A binder at this site has to cover hydrophobic valine and leucine side chains while accommodating the acidic and basic residues around them, since burying a charge without a partner is costly. The surface is mostly helical and belongs to the protein with UniProt accession A9BAB2. All structures and outcomes here were computed, and none came from an assay.

Target sequence: MRQRLTVSESKAIFHKEFPFVVPAVYRRLVDELIVELNLLKNQERFVADGVFAIGLTSIFLDFTKGYKPENQKGILLEAICKCTGFSASNLEQIALEAKKLANGLNTNEIKSLITDNNRDEKESTYKLINKNNHYSRIIAIGIYKLVDMQSNGFNKEEATENSYLDLVNNFGYTKERVEKDVNLYKSSLDKIEKALELIEMNIKDEKRRNKERVSRTKPGQ

Starting minibinder, 120 residues: SDEELYQRAESLKESGQFDQARDIFSRVVQRYPDHAKAWRELGRTLQEMGDYQRAVDSFRQAISMNPEDVDAYKRMAESLRRMGQYWEAIDMYWRALEINPDDDQIYRALEEAYRLYYEE

The two are predicted to dock like this:
Amino acid sequence: MRQRLTVSESKAIFHKEFPFVVPAVYRRLVDELIVELNLLKNQERFVADGVFAIGLTSIFLDFTKGYKPENQKGILLEAICKCTGFSASNLEQIALEAKKLANGLNTNEIKSLITDNNRDEKESTYKLINKNNHYSRIIAIGIYKLVDMQSNGFNKEEATENSYLDLVNNFGYTKERVEKDVNLYKSSLDKIEKALELIEMNIKDEKRRNKERVSRTKPGQ
Amino acid sequence: SDEELYQRAESLKESGQFDQARDIFSRVVQRYPDHAKAWRELGRTLQEMGDYQRAVDSFRQAISMNPEDVDAYKRMAESLRRMGQYWEAIDMYWRALEINPDDDQIYRALEEAYRLYYEE
Repeated sequence: MRQRLTVSESKAIFHKEFPFVVPAVYRRLVDELIVELNLLKNQERFVADGVFAIGLTSIFLDFTKGYKPENQKGILLEAICKCTGFSASNLEQIALEAKKLANGLNTNEIKSLITDNNRDEKESTYKLINKNNHYSRIIAIGIYKLVDMQSNGFNKEEATENSYLDLVNNFGYTKERVEKDVNLYKSSLDKIEKALELIEMNIKDEKRRNKERVSRTKPGQ
Repeated sequence: SDEELYQRAESLKESGQFDQARDIFSRVVQRYPDHAKAWRELGRTLQEMGDYQRAVDSFRQAISMNPEDVDAYKRMAESLRRMGQYWEAIDMYWRALEINPDDDQIYRALEEAYRLYYEE
């Protein structure tokens, strides 16, 4: 068994691969992903499959919507993945393949996709969408996002806020567990959005006060 | 004196007389409810007795008085973990890391807490 990287070793690699300052509001996200990816990399039943890849890329994009500068987001994701032994480009490709496979399917068709062990794939359908993968909240978000993609302008009646729960048992997980993790995810997103709004309000207030100070000062003094 | 009462409770705790230490620390925090150190020591005493819920409550009081108390966060997390409240423990460990960001012991505790959370 190969020796596992410690979190400290992964963080050292991260800082080498991302030689920029991570704004304070995103530091917990980055550190949390590093810890979780280190854990998952060495789990016996863990597979970085399509559902996992959708979950990870969705979490990253959702939490970094306000990230400045924009051109550092790709480098940030690459550094997080590399320092934990993953490839961001491979995960993004696997996520795209899984989205394409599930595109336009209703819930029953997705259930069939999960359970269809007779699909003739050289690399095995199990690698792209697997039953009984090692559970993580990243997988939970992947399941949630998989169903959320059904509402992409098609029949909305088949996709409700809780429709993803209908798939959970097909993946080998409990509804209670997945729902708890999805709700924690939504709550965390709401918190970071509110924090970013507060930061923006404070910047605007400081600009306004500075403008008022300058306008009170006599020109040419 | 209040100093003598607090020191007696600490001595009792260190000698393993947790019931008596708890009783004295409880009286101290009742009389001085903003005594952050006494709340923390009450929490530690309750933790040794296996009373994890009351330990968490005491550590929360200590944190409200001294939000920079890394030990209180870490011990609260340990008590939450012992009660099977793994996500709450994870959150307390992250708050400890906001104060003390390169603590390898906290990262090891986080990894164990995540492992338990996913196995649950």

The starting model engaged the target mainly through helices 6 and 7. On helix 6, Trp87 rested against target Arg137 and Leu184, Asp91 formed a salt bridge with target Arg28, and Trp94 covered target Arg28, Asp31, Glu32 and Val35. In the following loop, Asp102 paired with target Lys11.

On helix 7, Asp104 hydrogen-bonded to target Ser8, Tyr107 lay against target Val7, Lys11 and Val35, and Glu111 paired with target Arg4. Farther along, Tyr114, Tyr117 and Tyr118 hydrogen-bonded to target Glu32, Asp181 and Glu36, respectively.

Relative to the starting design, the first candidate, p.Trp94Asn + p.Glu111Ile + p.Tyr118Ser, was predicted to be a far poorer binder. It could not be placed reliably on the target, so only the old contacts offered clues. Asparagine and serine were probably too small to cover what the rings had covered, including target Leu39 and Tyr135 to Arg137 beside binder Tyr118. Isoleucine could not form the salt bridge to target Arg4. Any of these changes could have contributed.

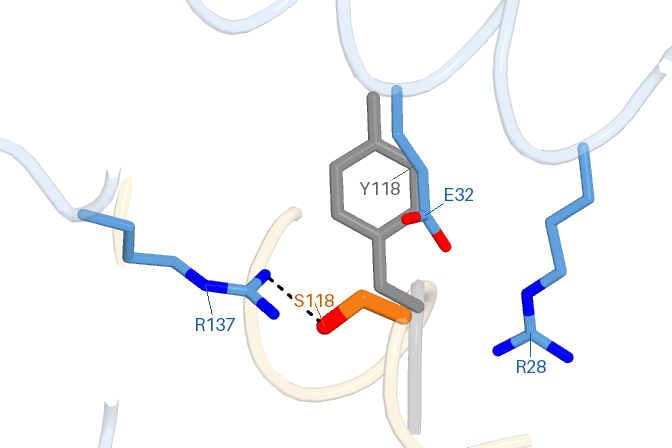
The p.Tyr118Ser site with the old binder laid onto the new pose, showing the old side chain in gray, the new one in orange, and target Arg28, Glu32 and Arg137 in blue. Only one of the repeated predictions is pictured each time, with dashes for its possible hydrogen bonds; the text follows the consensus of the predictions, so the two can differ.

For p.Trp87Asn + p.Tyr114His + p.Tyr117Arg, binding was expected to be far weaker than the starting design's. Again, no trustworthy pose emerged. Binder Tyr114 had combined its hydrogen bond with packing against target Val35 and Glu36, which the shorter histidine might not manage. Arginine at 117 could in principle pair with target Asp181, but it lacked tyrosine's shape, and asparagine at 87 offered little nonpolar surface to target Leu184.

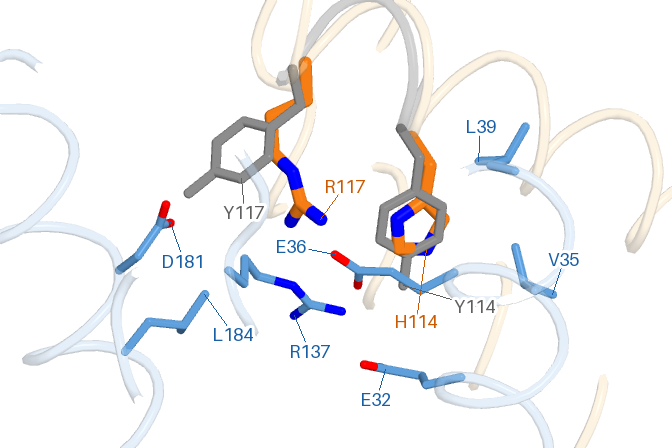
The p.Tyr114His + p.Tyr117Arg substitutions, with target residues including Glu32, Val35, Glu36 and Asp181.

The prediction for p.Trp87Tyr + p.Asp91Glu + p.Asp104Glu + p.Glu119Tyr placed it far above the starting design. Binder Glu119 had made no lasting contact, whereas Tyr119 lay against target Leu39 and His134 and hydrogen-bonded to target Gln43. Glu91 kept the salt bridge to target Arg28, and Glu104 added packing to its hydrogen bond with target Ser8. Tyr87 retained target Leu184 but gave up Arg137, while binder Trp94 lost target Val35.

The added aromatic surface at 119 was a plausible source of the gain, although no substitution was isolated. All four were carried forward as the best design so far.

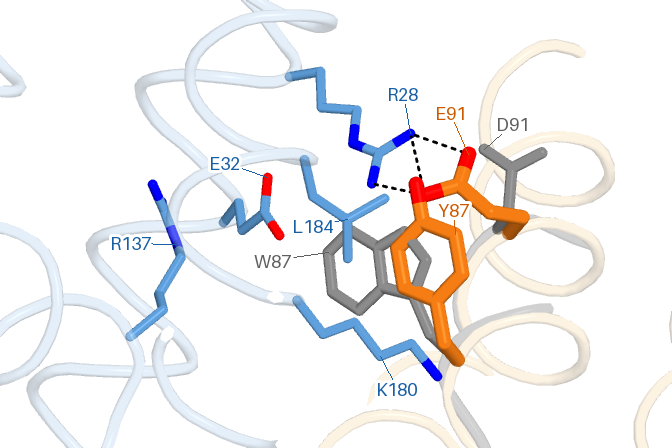
The p.Trp87Tyr + p.Asp91Glu substitutions, with target Arg28, Glu32, Arg137, Lys180 and Leu184.

Set against the best design so far, p.Asn100Asp was modelled to bind more weakly. Neither residue at this loop position held a contact with the target. Elsewhere, binder Tyr117 traded packing against target Asp181 for Arg137, binder Tyr118 traded target Tyr135 for Leu40, and binder Arg115 approached the similarly charged target Arg4. The effect seemed indirect, and the contacts did not reveal how the loop produced it.

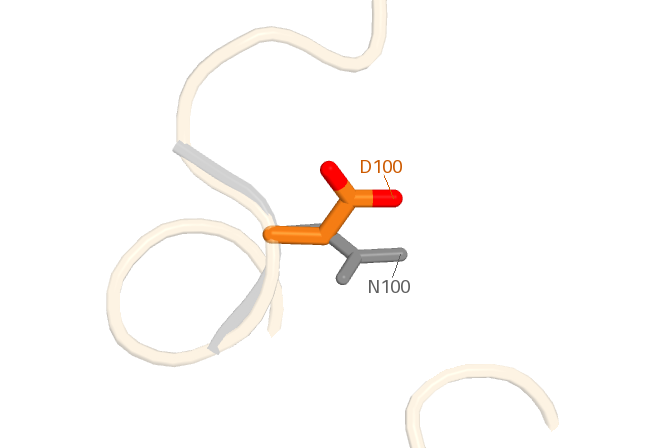
The p.Asn100Asp substitution, with no target residue near enough to draw.

Predicted binding after p.Met83Glu + p.Arg115Gln was far worse than that of the best design so far. Position 83, on helix 5, had no stable target contact before or after. Binder Arg115 had leaned on target Leu39, presumably through its long aliphatic stem, while glutamine only grazed target Leu39 and Gln43. The binder's tyrosines also shifted, with Tyr107, Tyr117 and Tyr118 losing their packing against target Val35, Asp181 and Tyr135, respectively, despite some new contacts nearby. This candidate could not separate the two substitutions.

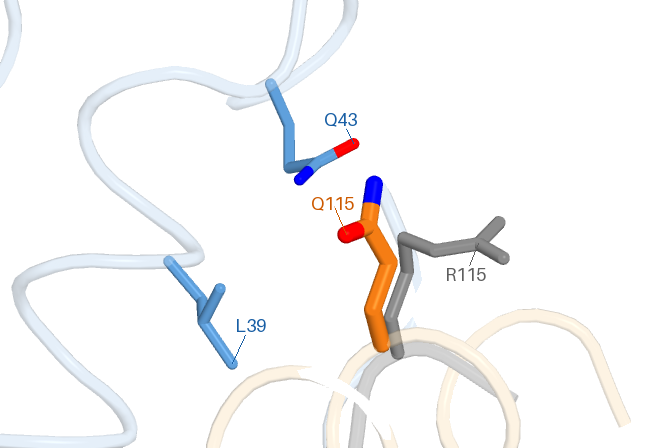
The p.Arg115Gln substitution, with target Leu39 and Gln43.

Introducing p.Tyr118Met into the best design so far brought a decline in computed binding. The tyrosine had hydrogen-bonded to target Glu36 and fitted against target Tyr135, Ser136 and Arg137. Methionine settled against target Leu39 and Leu40 instead, and binder Tyr117 lost its packing with target Asp181. As a lone substitution, this suggested that hydrophobic contact was not enough at 118, where tyrosine supplied both a flat ring and a hydroxyl for a carboxylate.

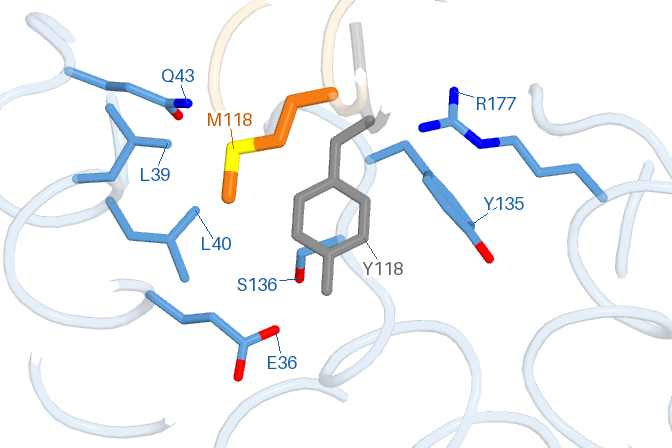
The p.Tyr118Met substitution, with target residues including Glu36, Leu39, Leu40, Tyr135 and Ser136.

Compared with the best design so far, p.Arg95Ala + p.Arg108Ala made a slightly better predicted binder. These positions, on helices 6 and 7, had no persistent target contact as either arginine or alanine, so contacts did not explain the gain. Removing positive charge might have eased longer-range repulsion from basic target residues such as Arg28, and alanine generally suits helices. Both substitutions were kept.

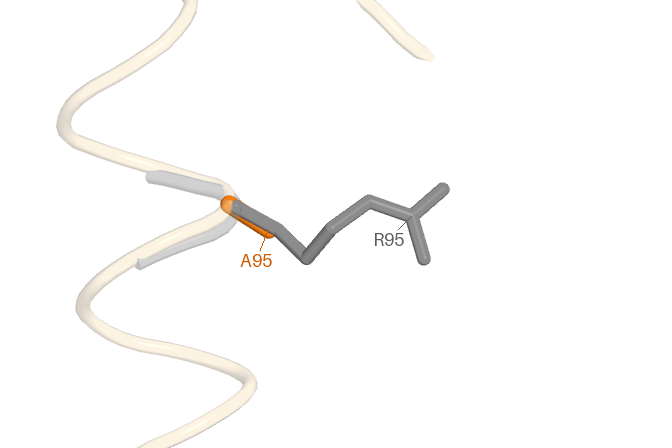
The p.Arg95Ala substitution, with no target residue within drawing distance.

With p.Glu14Lys + p.Asp23Arg + p.Tyr87Trp + p.Tyr119Glu, expected binding was about on par with the best design so far. The charge reversals on helices 1 and 2 lay outside the interface. Trp87 touched target Leu184 as tyrosine had, while Glu119 let go of target Leu39 and His134. Binder Trp94 regained target Val35, and binder Glu111 exchanged target Arg4 and Val7 for hydrogen bonds to target Asn38 and the Leu39 backbone.

Positions 87 and 119 had thus both reverted with no evident net cost, a caution against crediting the earlier large gain to Tyr119 alone. The candidate was not adopted.

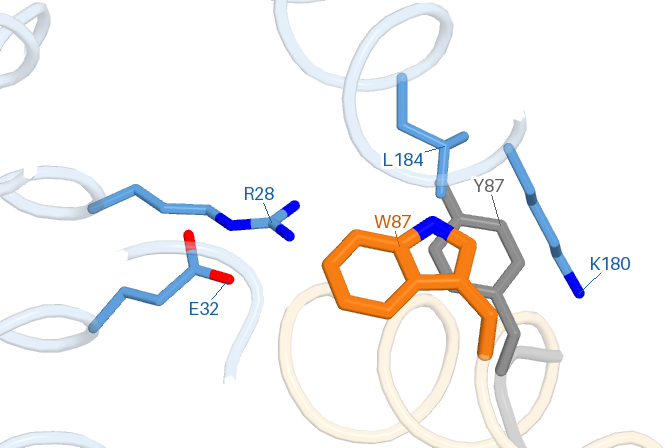
The p.Tyr87Trp substitution, with target Arg28, Glu32, Lys180 and Leu184.

Modelling put p.Asp19Lys + p.Tyr87Trp + p.Glu88Asp below the best design so far. Binder positions 19 and 88, on helices 2 and 6, did not steadily engage the target in either form. Trp87 reached target Arg137 as well as Leu184, but binder Tyr119 came away from target Leu39 and His134, Glu111 lost target Val7, and Arg115 drew near target Arg4. Those changes may have outweighed the added packing. Tryptophan itself was hard to blame, having been tolerated in the preceding candidate.

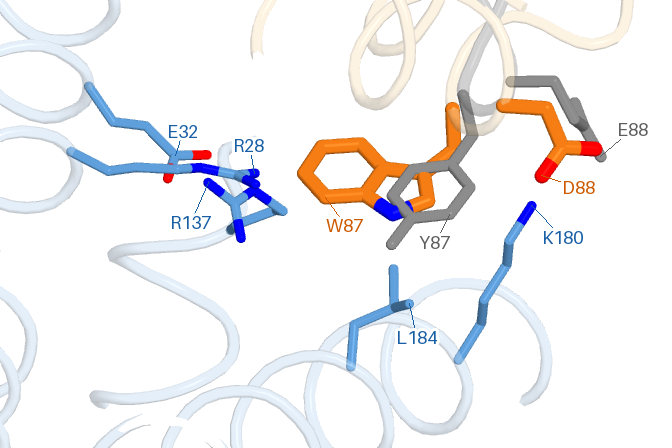
The p.Tyr87Trp + p.Glu88Asp substitutions, with target Arg28, Glu32, Arg137, Lys180 and Leu184.

Versus the best design so far, p.Tyr87Val + p.Tyr114Trp + p.Tyr119Leu was predicted to bind far more weakly. The complex was too uncertain for new contacts to be read. Valine may have fallen short of target Leu184, and leucine may have fitted target Leu39 and His134 less well than a ring. Tryptophan kept position 114 aromatic, but it was bulkier and lacked tyrosine's hydroxyl, a natural partner for target Glu32.

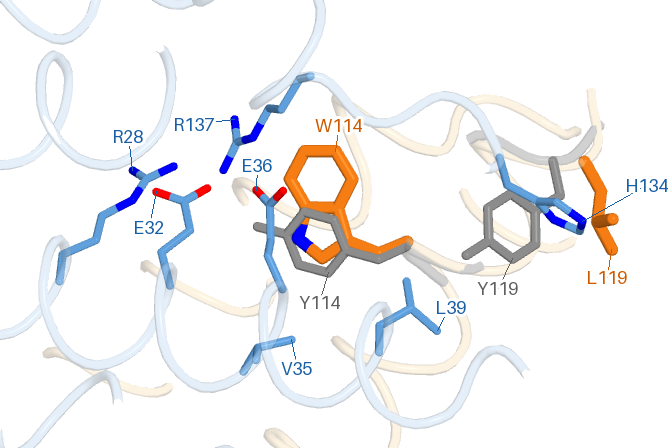
The p.Tyr114Trp + p.Tyr119Leu substitutions, with target residues including Glu32, Val35, Glu36, Leu39 and His134.

After p.Arg115Gln alone, computed binding was worse than that of the best design so far. Glutamine still touched target Leu39, but binder Tyr119 no longer did, and binder Glu111 lost target Arg4 and Val7. New hydrogen bonds from binder Tyr118 and Tyr119 apparently did not compensate. Arginine therefore seemed to help seat its neighbours on helix 7, and its removal probably contributed to the larger loss seen earlier alongside p.Met83Glu.

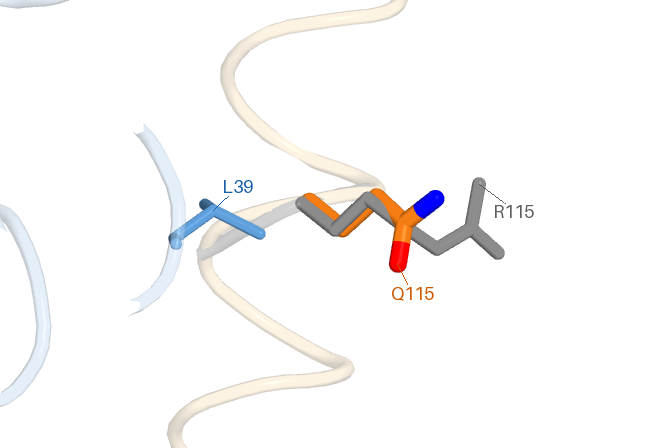
The p.Arg115Gln substitution, with target Leu39.

Adding p.Arg82Glu + p.Met83Glu + p.Glu104Asp to the best design so far gave a slight improvement in predicted binding. In the parent model, binder Glu104 had only rested against target Ser8, whereas the shorter aspartate hydrogen-bonded to it. The glutamates on helix 5 found no regular partner, though their charge could have acted at a distance. Credit could not be divided, but Glu83 was evidently tolerable in this setting. All three substitutions were carried forward.

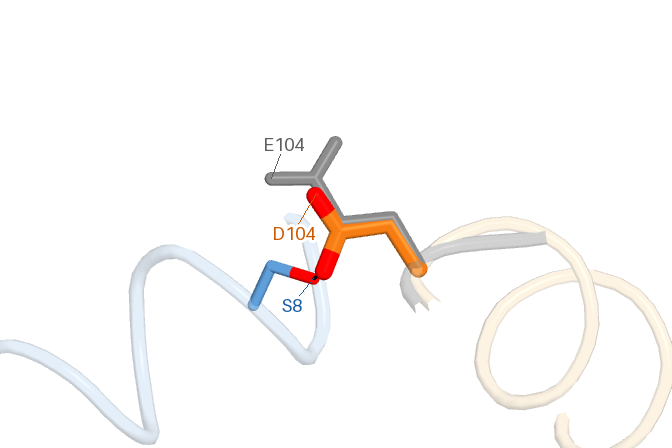
The p.Glu104Asp substitution, with target Ser8.

For p.Tyr114Asn + p.Tyr118Gln, the expectation was far weaker binding than that of the best design so far. No dependable binding pose was found. The tyrosines had hydrogen-bonded to target Glu32 and Glu36 while covering target Val35 and Tyr135 to Arg137. Amides can also donate hydrogen bonds, so the loss suggested that the reach and surface of at least one ring mattered.

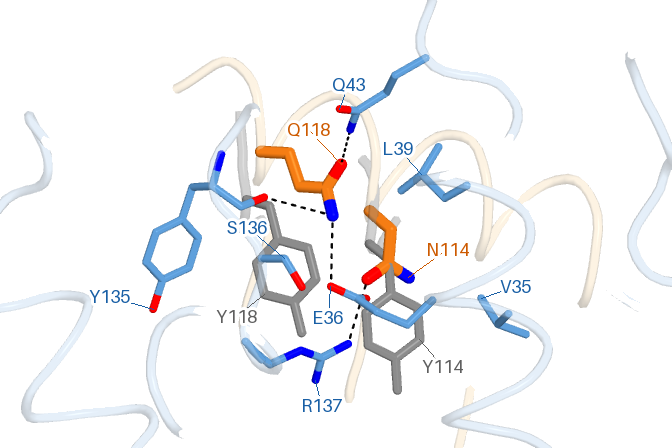
The p.Tyr114Asn + p.Tyr118Gln substitutions, with target residues including Val35, Glu36, Tyr135, Ser136 and Arg137.

The prediction for p.Asp104His placed it probably below the best design so far. Histidine kept the hydrogen bond to target Ser8 and added packing there, and binder Tyr119 gained a hydrogen bond to target His134, so the contacts did not account for a loss. Giving up a negative charge near the start of helix 7 was one possible cause. Aspartate stayed.

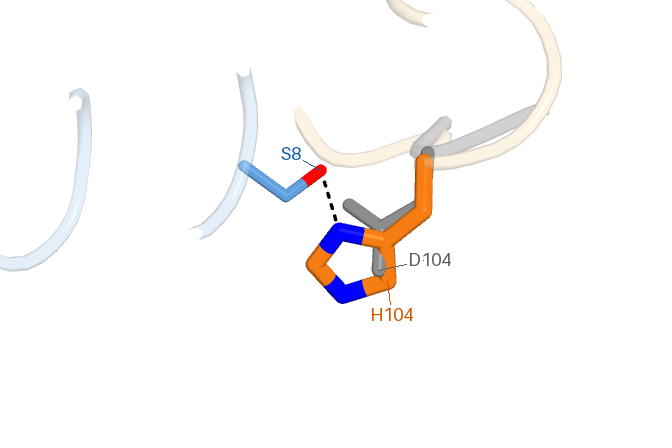
The p.Asp104His substitution, with target Ser8.

The best design overall carried p.Arg82Glu + p.Met83Glu + p.Trp87Tyr + p.Asp91Glu + p.Arg95Ala + p.Arg108Ala + p.Glu119Tyr, with position 104 back at its original aspartate. It was predicted to bind far better than the start, through a confidently modelled interface.

Final sequence: SDEELYQRAESLKESGQFDQARDIFSRVVQRYPDHAKAWRELGRTLQEMGDYQRAVDSFRQAISMNPEDVDAYKRMAESLREEGQYYEAIEMYWAALEINPDDDQIYAALEEAYRLYYYE

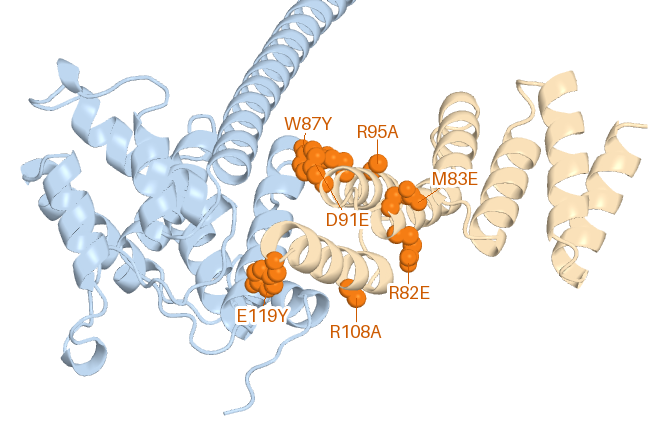
The whole final complex, with the target in pale blue, the binder in pale orange, and side chains that differ from the start as orange spheres.

For this target, the predictions favored a tyrosine-rich helix 7 that combined packing with hydrogen bonds to acidic residues. Binder Tyr107, Tyr114, Tyr117 and Tyr118 met target Asp31, Glu32, Asp181 and Glu36, respectively. The evidence was most direct for Tyr118, since 114 and 117 changed only in combinations and 107 never changed. The preferred design also set Arg115 and Tyr119 against target Leu39, though Tyr119 was dispensable in one combination. It had aromatic rings at 87 and 94, an acid at 91 facing target Arg28, and an acid at 104 beside target Ser8.

The predictions mildly favored combinations that removed arginines outside the contact surface, but added negative charge was no general remedy, as p.Asn100Asp showed. They argued against glutamine at 115, methionine at 118 and, most consistently, replacing several interface aromatics at once.